# An antibody Fv against a Treponema pedis FMN-binding protein

The target was an FMN-binding protein from Treponema pedis, possibly just one domain of it.

Target sequence: MKKLFFLFIAMFFVSCLGKNGEASVSGIFEGIGKGLLGDIRVRVEIENNKIKTIDVVEYSDTPGYSDTVFDYLPDKIIDAGSVDVDIISGATVTSRAFLEAVKDALKKAGLP

The binder was an antibody Fv, numbered sequentially along each chain.

Starting design: VH: EVQLQQSGAELVKPGASVKLSCKASGYTFTEASIHWVKQRPGRGLEWIGRIDPEDGITKYNEKFKSKATLTVDKPSSTAYMQLSSLTSEDSAVYYCARHDLEKDRSMAYWGQGTTLTVSS VL: QAVVTQESALTTSPGETVTLTCRSSTGAVTPVHGGNWVQEKPDHLFTGLIGGTTIRIPGVPARFSGSLIGNKAALTITGAQTEDEAIYFCALRYNGVRVFGGGTKLTVL

Co-folded model of the target and the binder:
Amino acid sequence: MKKLFFLFIAMFFVSCLGKNGEASVSGIFEGIGKGLLGDIRVRVEIENNKIKTIDVVEYSDTPGYSDTVFDYLPDKIIDAGSVDVDIISGATVTSRAFLEAVKDALKKAGLP
Amino acid sequence: EVQLQQSGAELVKPGASVKLSCKASGYTFTEASIHWVKQRPGRGLEWIGRIDPEDGITKYNEKFKSKATLTVDKPSSTAYMQLSSLTSEDSAVYYCARHDLEKDRSMAYWGQGTTLTVSS
Amino acid sequence: QAVVTQESALTTSPGETVTLTCRSSTGAVTPVHGGNWVQEKPDHLFTGLIGGTTIRIPGVPARFSGSLIGNKAALTITGAQTEDEAIYFCALRYNGVRVFGGGTKLTVL
Repeated sequence: MKKLFFLFIAMFFVSCLGKNGEASVSGIFEGIGKGLLGDIRVRVEIENNKIKTIDVVEYSDTPGYSDTVFDYLPDKIIDAGSVDVDIISGATVTSRAFLEAVKDALKKAGLP
Repeated sequence: EVQLQQSGAELVKPGASVKLSCKASGYTFTEASIHWVKQRPGRGLEWIGRIDPEDGITKYNEKFKSKATLTVDKPSSTAYMQLSSLTSEDSAVYYCARHDLEKDRSMAYWGQGTTLTVSS
Repeated sequence: QAVVTQESALTTSPGETVTLTCRSSTGAVTPVHGGNWVQEKPDHLFTGLIGGTTIRIPGVPARFSGSLIGNKAALTITGAQTEDEAIYFCALRYNGVRVFGGGTKLTVL
């Protein structure tokens, strides 16, 4: 009995017409970051090398300390186009675990 | 003491626009974001969106994305919500609420509300 | 869009423990959803009670606590007082968007 894995289709576009010849990545990638008491798992949607959405799909660390991280860090990263964003003090451990999860997803996509 | 002072009641005609204000005091304006909430009798609370005063980055409830525009003016420590193309469905009390970014306290402190009446 | 459901009304007495619940139409409420709580008293007086799932807002009496119970967010008032008579709203987070429940009218007799 084989379980059909619904892989979210990672569509990779190769742009042979680009000035620098960069390949374009599209798809949905999951990443995991280590929190203090548990993990944070995210799902990152990428379209043509751009982060479109970041959803937190699992969080098993300390409850109630994550409103700022889950409300604002996704939008900061999407706006900046990078995980190199300012961490909000007071949520440092959760911020770092969240950023680690997003970095992990980007690494799986072959992005910086 | 944290205070959010909202602008006074508005009576406007359908099709107009209105800009509601929320003046913050008692804290450093860029250390907290501002949420906006709509209340109609019998319909509870609807979350409209939020804005981060530091960089102006916003998030909207999709239902309000074409209705509301959130902005801030850092020098005056004031958040604004503009509501466009007003209809009777926009008649409500509108609140701003403070989310303390550093203390991770969502919607901890609320303004007194602004009553908007859209009437022909 | 997700629907957040609360008891429409509850009645308690001074000194009793009462628990208000907050249910998601999408399934179990988890820490990802938060479980924020706010209180509305007469003349549109709103006060935040619980941030995240369990973080009591400074100045909120210790009798208020937030938790996850039986796949729902919960607000527990341990030793209810007559001034706790109010409407209580919960809010759950879905991909950065807040959805409020319909509110629970708590009567303290």

The site ran from a strand (Thr53 to Glu58), through a loop (Tyr59 to Tyr65), into a helical stretch bearing Asp67, Thr68, Asp71, Tyr72, Asp75, Lys76 and Asp79, with Ile88 nearby. Binder residues are marked VH or VL throughout, and unmarked residues belong to the target.

All structures and effects on binding were computed by a structure prediction model, and none was measured. Each variant was built on the running best, initially the starting design, and compared with it.

## CDR-H2 and the light chain along the helix and strand

VH I57V with VL G96D was predicted to bind far more weakly. VH Ile57 had rested against Lys76 and Asp79, while VL Gly96 grazed Asp71. The variant could not be placed reliably on the target, leaving its contacts unknown. A new carboxylate near Asp71 may have been repelled, but that effect could not be separated from shortening the isoleucine.

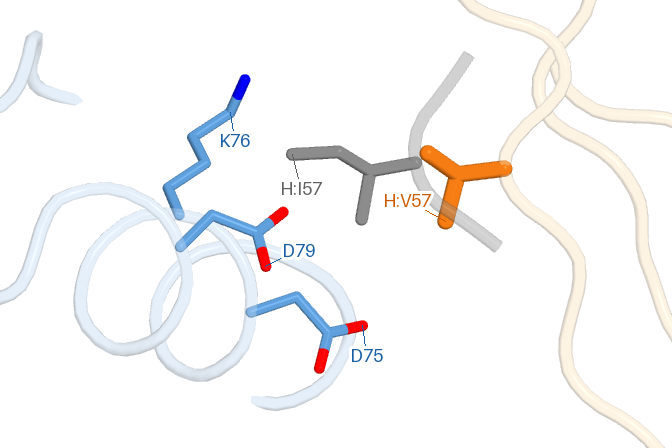
VH I57V near Asp75, Lys76 and Asp79, with the old side chain in gray, the new one in orange and target residues in blue, as in all close-ups. Throughout, dashed lines are the polar contacts of just the one model drawn; the discussion ignores those that don't recur across predictions.

VH D100S with VL R98N was expected to reduce affinity sharply, and it too gave no trustworthy complex. VH Asp100 had only brushed Thr68, whereas VL Arg98 had formed salt bridges with Asp67 and Asp71. Asparagine is shorter and uncharged, so losing the arginine was the likelier cause, though it was not tested alone.

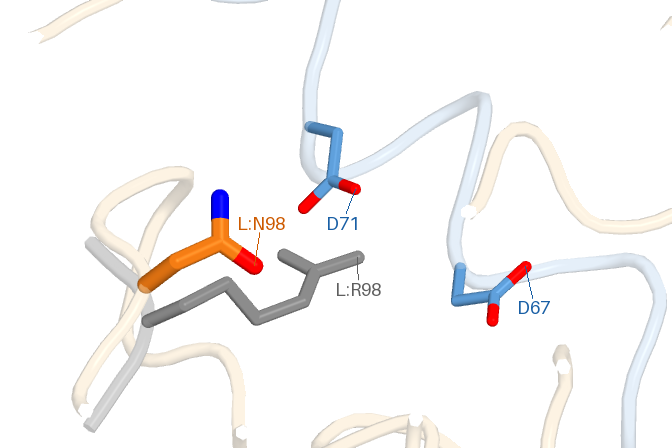
VL R98N beside Asp67 and Asp71.

VH I57P was predicted to weaken binding. The proline kept no stable hold on the target where isoleucine had met Lys76 and Asp79. The VH Asp52 salt bridge to Lys76 and the VL Asn36 hydrogen bond to Asp67 also disappeared, although VH Lys59 reached Asp75. Proline restricts the backbone and may have disturbed the loop as well as removing contact surface.

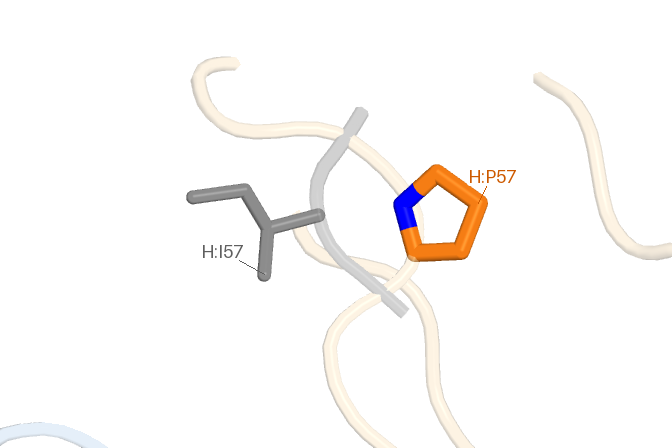
VH I57P, with the old binder laid onto the new pose and no target residue close enough to draw.

VH D55Q with VL V32I/G52I was predicted to diminish binding. VH Gln55 gave up the aspartate's salt bridge to Lys76. VL Ile32 lay against Val56 and Val57, whereas valine had reached Val56, Glu58 and Tyr59. VL Ile52 hardly met Asp67, to which the glycine backbone had hydrogen bonded. The binder settled in a different position, and the salt bridges from VH Arg50 to Asp75 and VH Asp52 to Lys76 broke. Lost charge and added bulk could both have contributed.

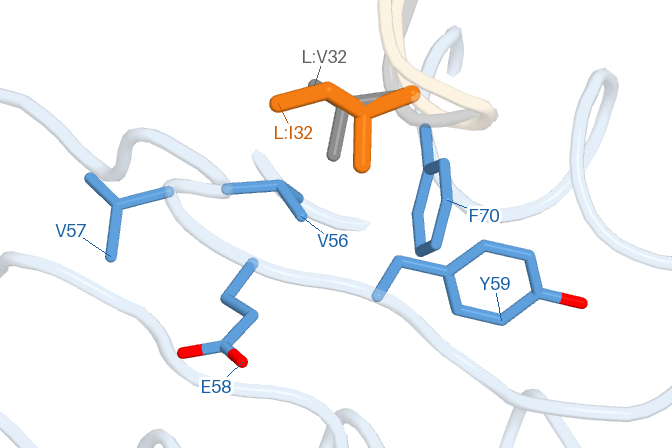
VL V32I with Val56 to Tyr59 and Phe70.

For VL G96P/R98T, the prediction was much weaker binding, with no dependable placement on the target. Threonine could not replace the ionic pairing of VL Arg98 with Asp67 and Asp71, and proline may have strained a loop that had a flexible glycine beside Asp71.

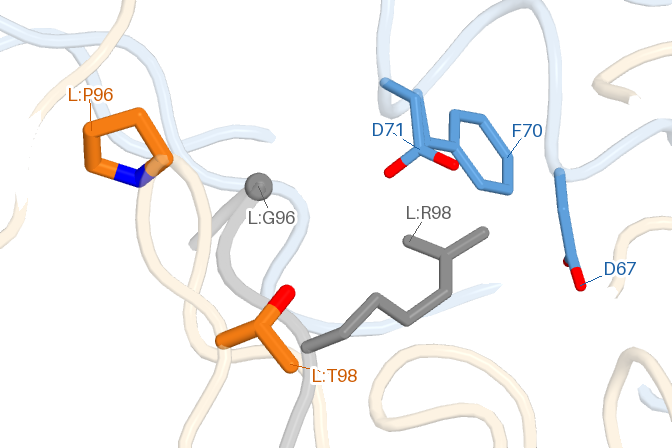
VL G96P/R98T near Asp67, Phe70 and Asp71.

VH T58V was predicted to leave binding about the same and was not kept. Threonine had only skimmed Asp75, valine made no lasting contact, and elsewhere VL Ile55 drew away from Gly64. The hydroxyl at this peripheral position apparently contributed little.

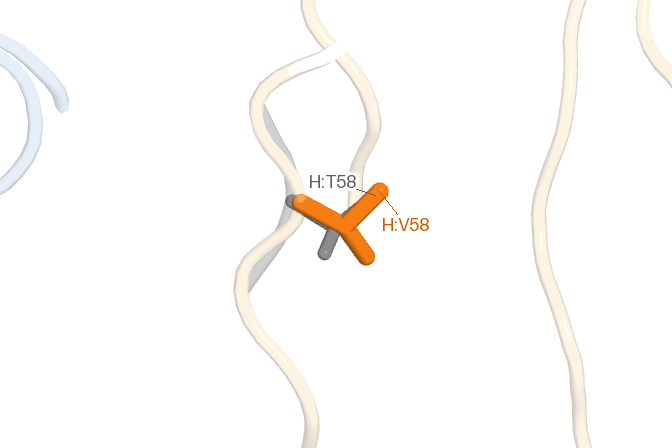
VH T58V, with no target residue close enough to draw.

VH R50Y/D55A with VL R98S was expected to reduce affinity greatly. No reliable complex emerged. The edits removed the charges that had paired VH Arg50 with Asp75, VH Asp55 with Lys76, and VL Arg98 with Asp67 and Asp71. Every variant replacing VL Arg98 had now fared very poorly, which suggested a need for its charge, although each carried other edits.

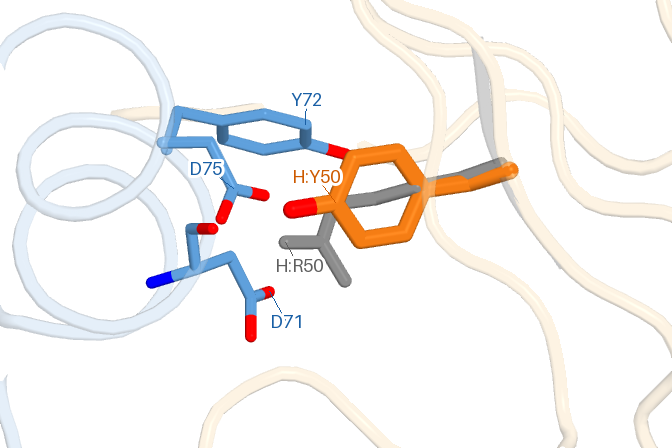
VH R50Y near Asp71, Tyr72 and Asp75, with the variant laid onto the earlier design's pose.

## The loops around Asp67 and Asp71

VH S33L was predicted to bind more tightly and became the running best. Serine had made no consistent contact, and leucine only just reached Asp71. The larger changes were in CDR-H3: VH Leu101 and VH Glu102 settled against Ile88, and VH Arg105 against Tyr65, while hydrogen bonds from VH His99 to Thr68 and VH Asp104 to the Ser66 backbone were lost. The leucine may have helped indirectly, by supporting the neighbouring loop.

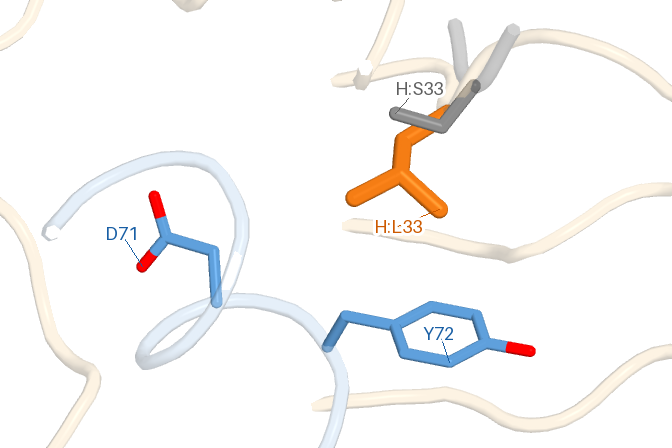
VH S33L beside Asp71 and Tyr72.

VL G34K/N36Q was predicted to weaken binding severely. Where glycine had made no regular contact, VL Lys34 lay against Asp67 and formed a salt bridge with Asp71. However, VL Gln36 lost the asparagine's hydrogen bond to Asp67, VH Arg50 lost a salt bridge to Asp71, and CDR-H3 left Ile88. The lysine may have competed with existing partners, so an extra salt bridge was no guarantee of improvement.

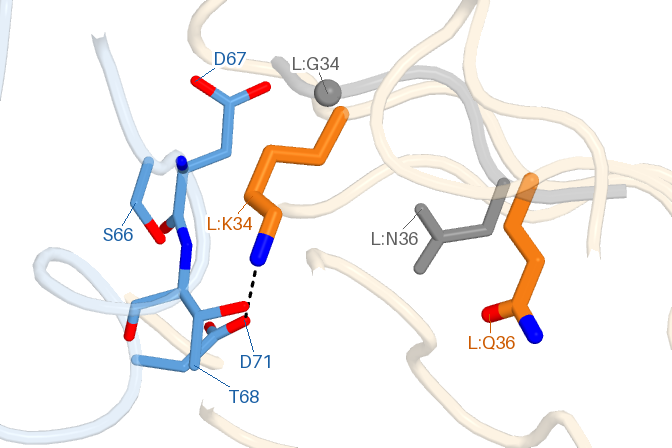
VL G34K/N36Q with Ser66, Asp67, Thr68 and Asp71.

VH E102D with VL R93K/N95T was predicted to bind more weakly, although each edit was conservative. VH Glu102 had touched Ile88 and hydrogen bonded to Ser89, but the shorter aspartate merely grazed Tyr65. VL Lys93 kept the salt bridges to Asp67 and Asp71 without the arginine's contact with Phe70, and VL Thr95 stayed against Asp55. The backbone hydrogen bond from VH Leu101 to Thr68 also went. Preserving charge without preserving reach and shape seemed insufficient.

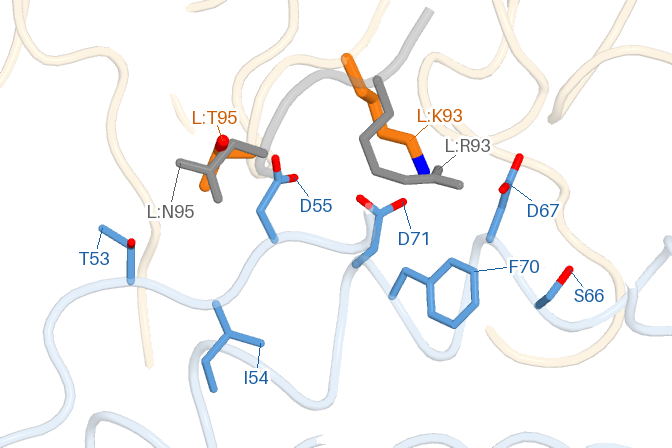
VL R93K/N95T with Thr53 to Asp55, Ser66, Asp67, Phe70 and Asp71.

## CDR-H3, CDR-H2 and CDR-L2 from Gly64 to Lys76

VH L101F/R105T/S106A was expected to enhance affinity, and all three edits were carried forward. VH Phe101 kept the leucine's backbone hydrogen bond to Thr68 and its contacts with Thr68, Tyr72 and Ile88, a largely nonpolar patch suited to an aromatic ring. VH Thr105 surrendered the arginine's hold on Gly64 and Tyr65 and only brushed Asp67. VH Ala106 made a backbone hydrogen bond to Asp67, which the serine had not been engaging. VH His99 gained a hydrogen bond to the Asp67 backbone, while VH Glu102 let go of Ile88 and Ser89. The loop may have fitted better overall, but no single edit could be credited.

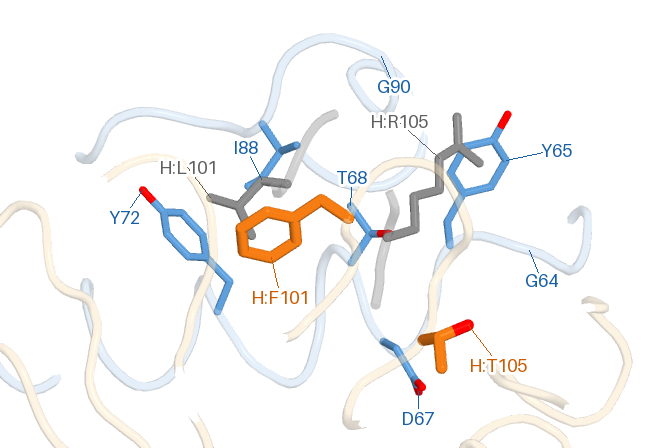
VH L101F/R105T with Gly64, Tyr65, Asp67, Thr68, Tyr72 and Ile88.

VL I55N made no appreciable difference to predicted binding, so the running best stood. Isoleucine had leaned on Gly64 and asparagine scarcely reached it, suggesting that this contact at the rim mattered little.

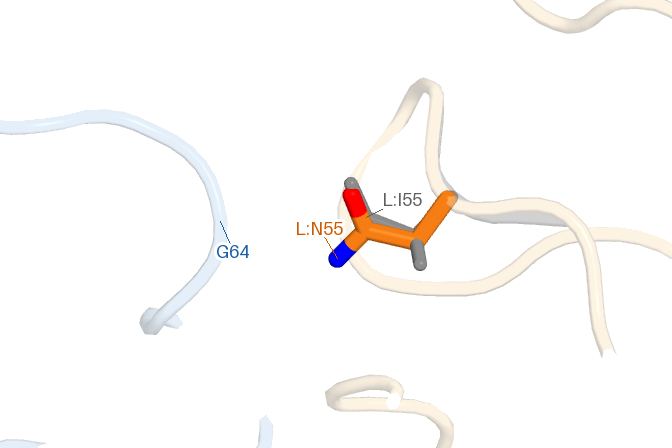
VL I55N beside Gly64.

VH D104G was predicted to diminish binding. VH Asp104 had hydrogen bonded to the backbone from Tyr65 through Thr68, as well as to the Thr68 side chain. Glycine retained only main-chain bonding to Thr68, and VH His99 lost its bond to Asp67. A carboxylate suits the exposed backbone NH groups at the start of a helix, and that benefit appeared to outweigh its closeness to the like-charged Asp67.

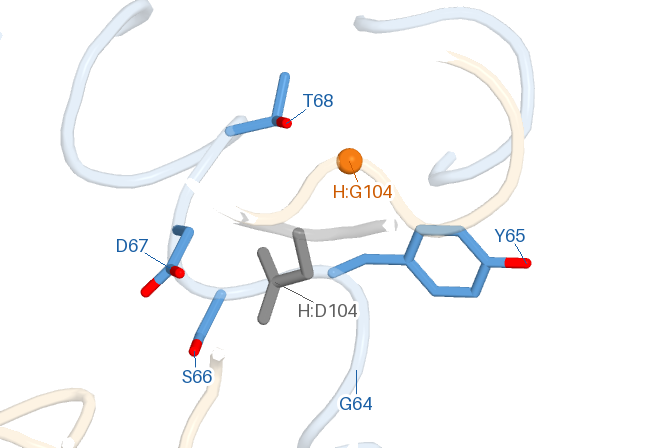
VH D104G with Gly64 to Thr68.

Weaker binding was also predicted for VH D55W. The aspartate's salt bridge to Lys76 gave way to glancing contacts with Tyr72 and Lys76, and VH Phe101 slipped off Ile88. This isolated edit suggested that the position was better served by negative charge than by a large aromatic surface.

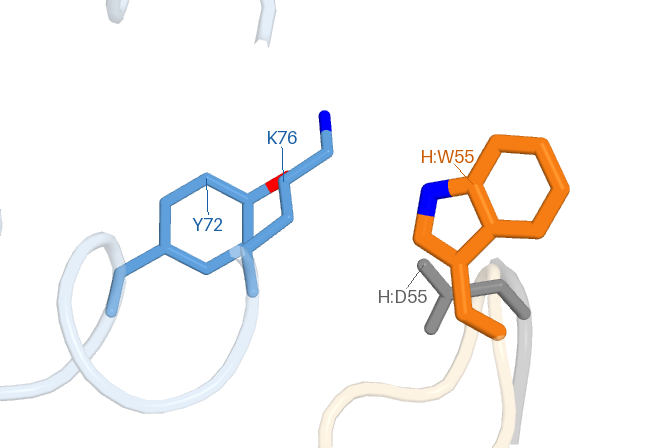
VH D55W near Tyr72 and Lys76.

VH H99Y/D104G was predicted to bind far more weakly. VH Tyr99 hydrogen bonded to Asp71 but abandoned the histidine's contacts with Asp67, while VH Gly104 kept almost nothing of the aspartate's network. VH Ala106 and VL Asn36 also lost their hydrogen bonds to Asp67. Because the drop exceeded that for VH D104G alone, the tyrosine probably added a cost, perhaps by crowding the residues around Asp67.

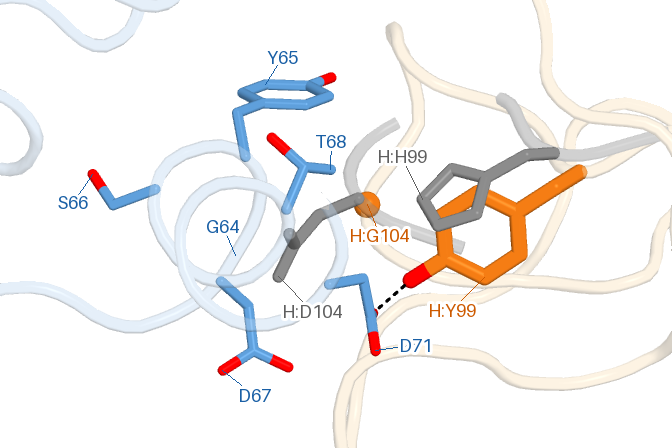
VH H99Y/D104G with Gly64 to Thr68 and Asp71.

VL G52A/I55N was predicted to strengthen binding and was kept. VL Ala52 preserved the glycine's backbone hydrogen bond to Asp67 and added contact with that residue. VL Asn55 sat loosely by Pro63 and Gly64, and elsewhere VL Pro31 gained contact with Ser60. Since VL I55N alone had changed little, the alanine was the probable source of the gain. Its methyl group seemed to fit a space that the earlier isoleucine may have overfilled.

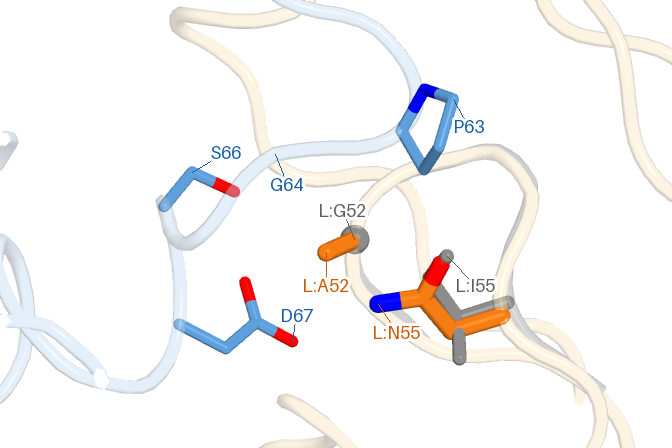
VL G52A/I55N with Pro63, Gly64, Ser66 and Asp67.

## The whole interface

The best design overall carried VH S33L/L101F/R105T/S106A and VL G52A/I55N. It was predicted to bind far more tightly than the starting design, and its interface was modelled with confidence.

Final design: VH: EVQLQQSGAELVKPGASVKLSCKASGYTFTEALIHWVKQRPGRGLEWIGRIDPEDGITKYNEKFKSKATLTVDKPSSTAYMQLSSLTSEDSAVYYCARHDFEKDTAMAYWGQGTTLTVSS VL: QAVVTQESALTTSPGETVTLTCRSSTGAVTPVHGGNWVQEKPDHLFTGLIGATTNRIPGVPARFSGSLIGNKAALTITGAQTEDEAIYFCALRYNGVRVFGGGTKLTVL

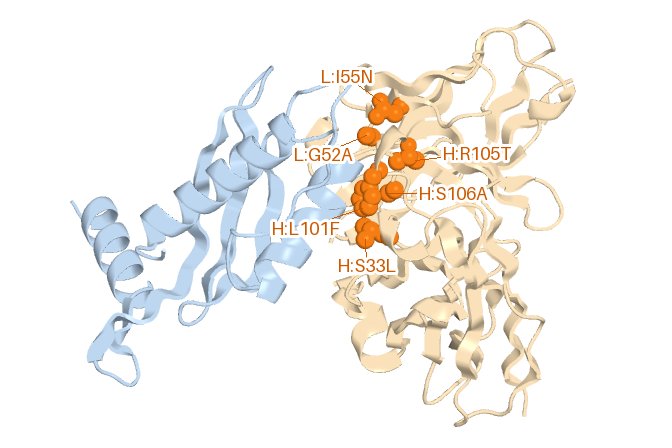
The final complex, with the target in pale blue, the binder in pale orange and side chains that differ from the start as orange spheres.

The predictions favored an interface centered on Asp67 and Asp71. Arginines at VL 93 and VL 98 paired with both, and VH Arg50 spanned Asp71 and Asp75. Asp67 also took hydrogen bonds from VH His99, VL Asn36 and the backbones of small residues, VH Ala106 and VL Ala52. Acidic side chains had their own places: VH Asp104 against the backbone from Tyr65 to Thr68, and VH Asp52 and VH Asp55 opposite Lys76.

Around this polar core, the favored side chains were nonpolar: VH Phe101 against Tyr72 and Ile88, VH Ile57 along the helix, VH Leu33 near Asp71, and VL Pro31 and VL Val32 over the strand and loop. VH 58 and VL 55 tolerated the changes tried.

The predictions argued against proline at VH 57 and against removing the aspartates at VH 55 or VH 104. Less directly, since the edits came in combinations, they also disfavored replacing the arginines that met the acidic helix or crowding Asp67 with larger side chains.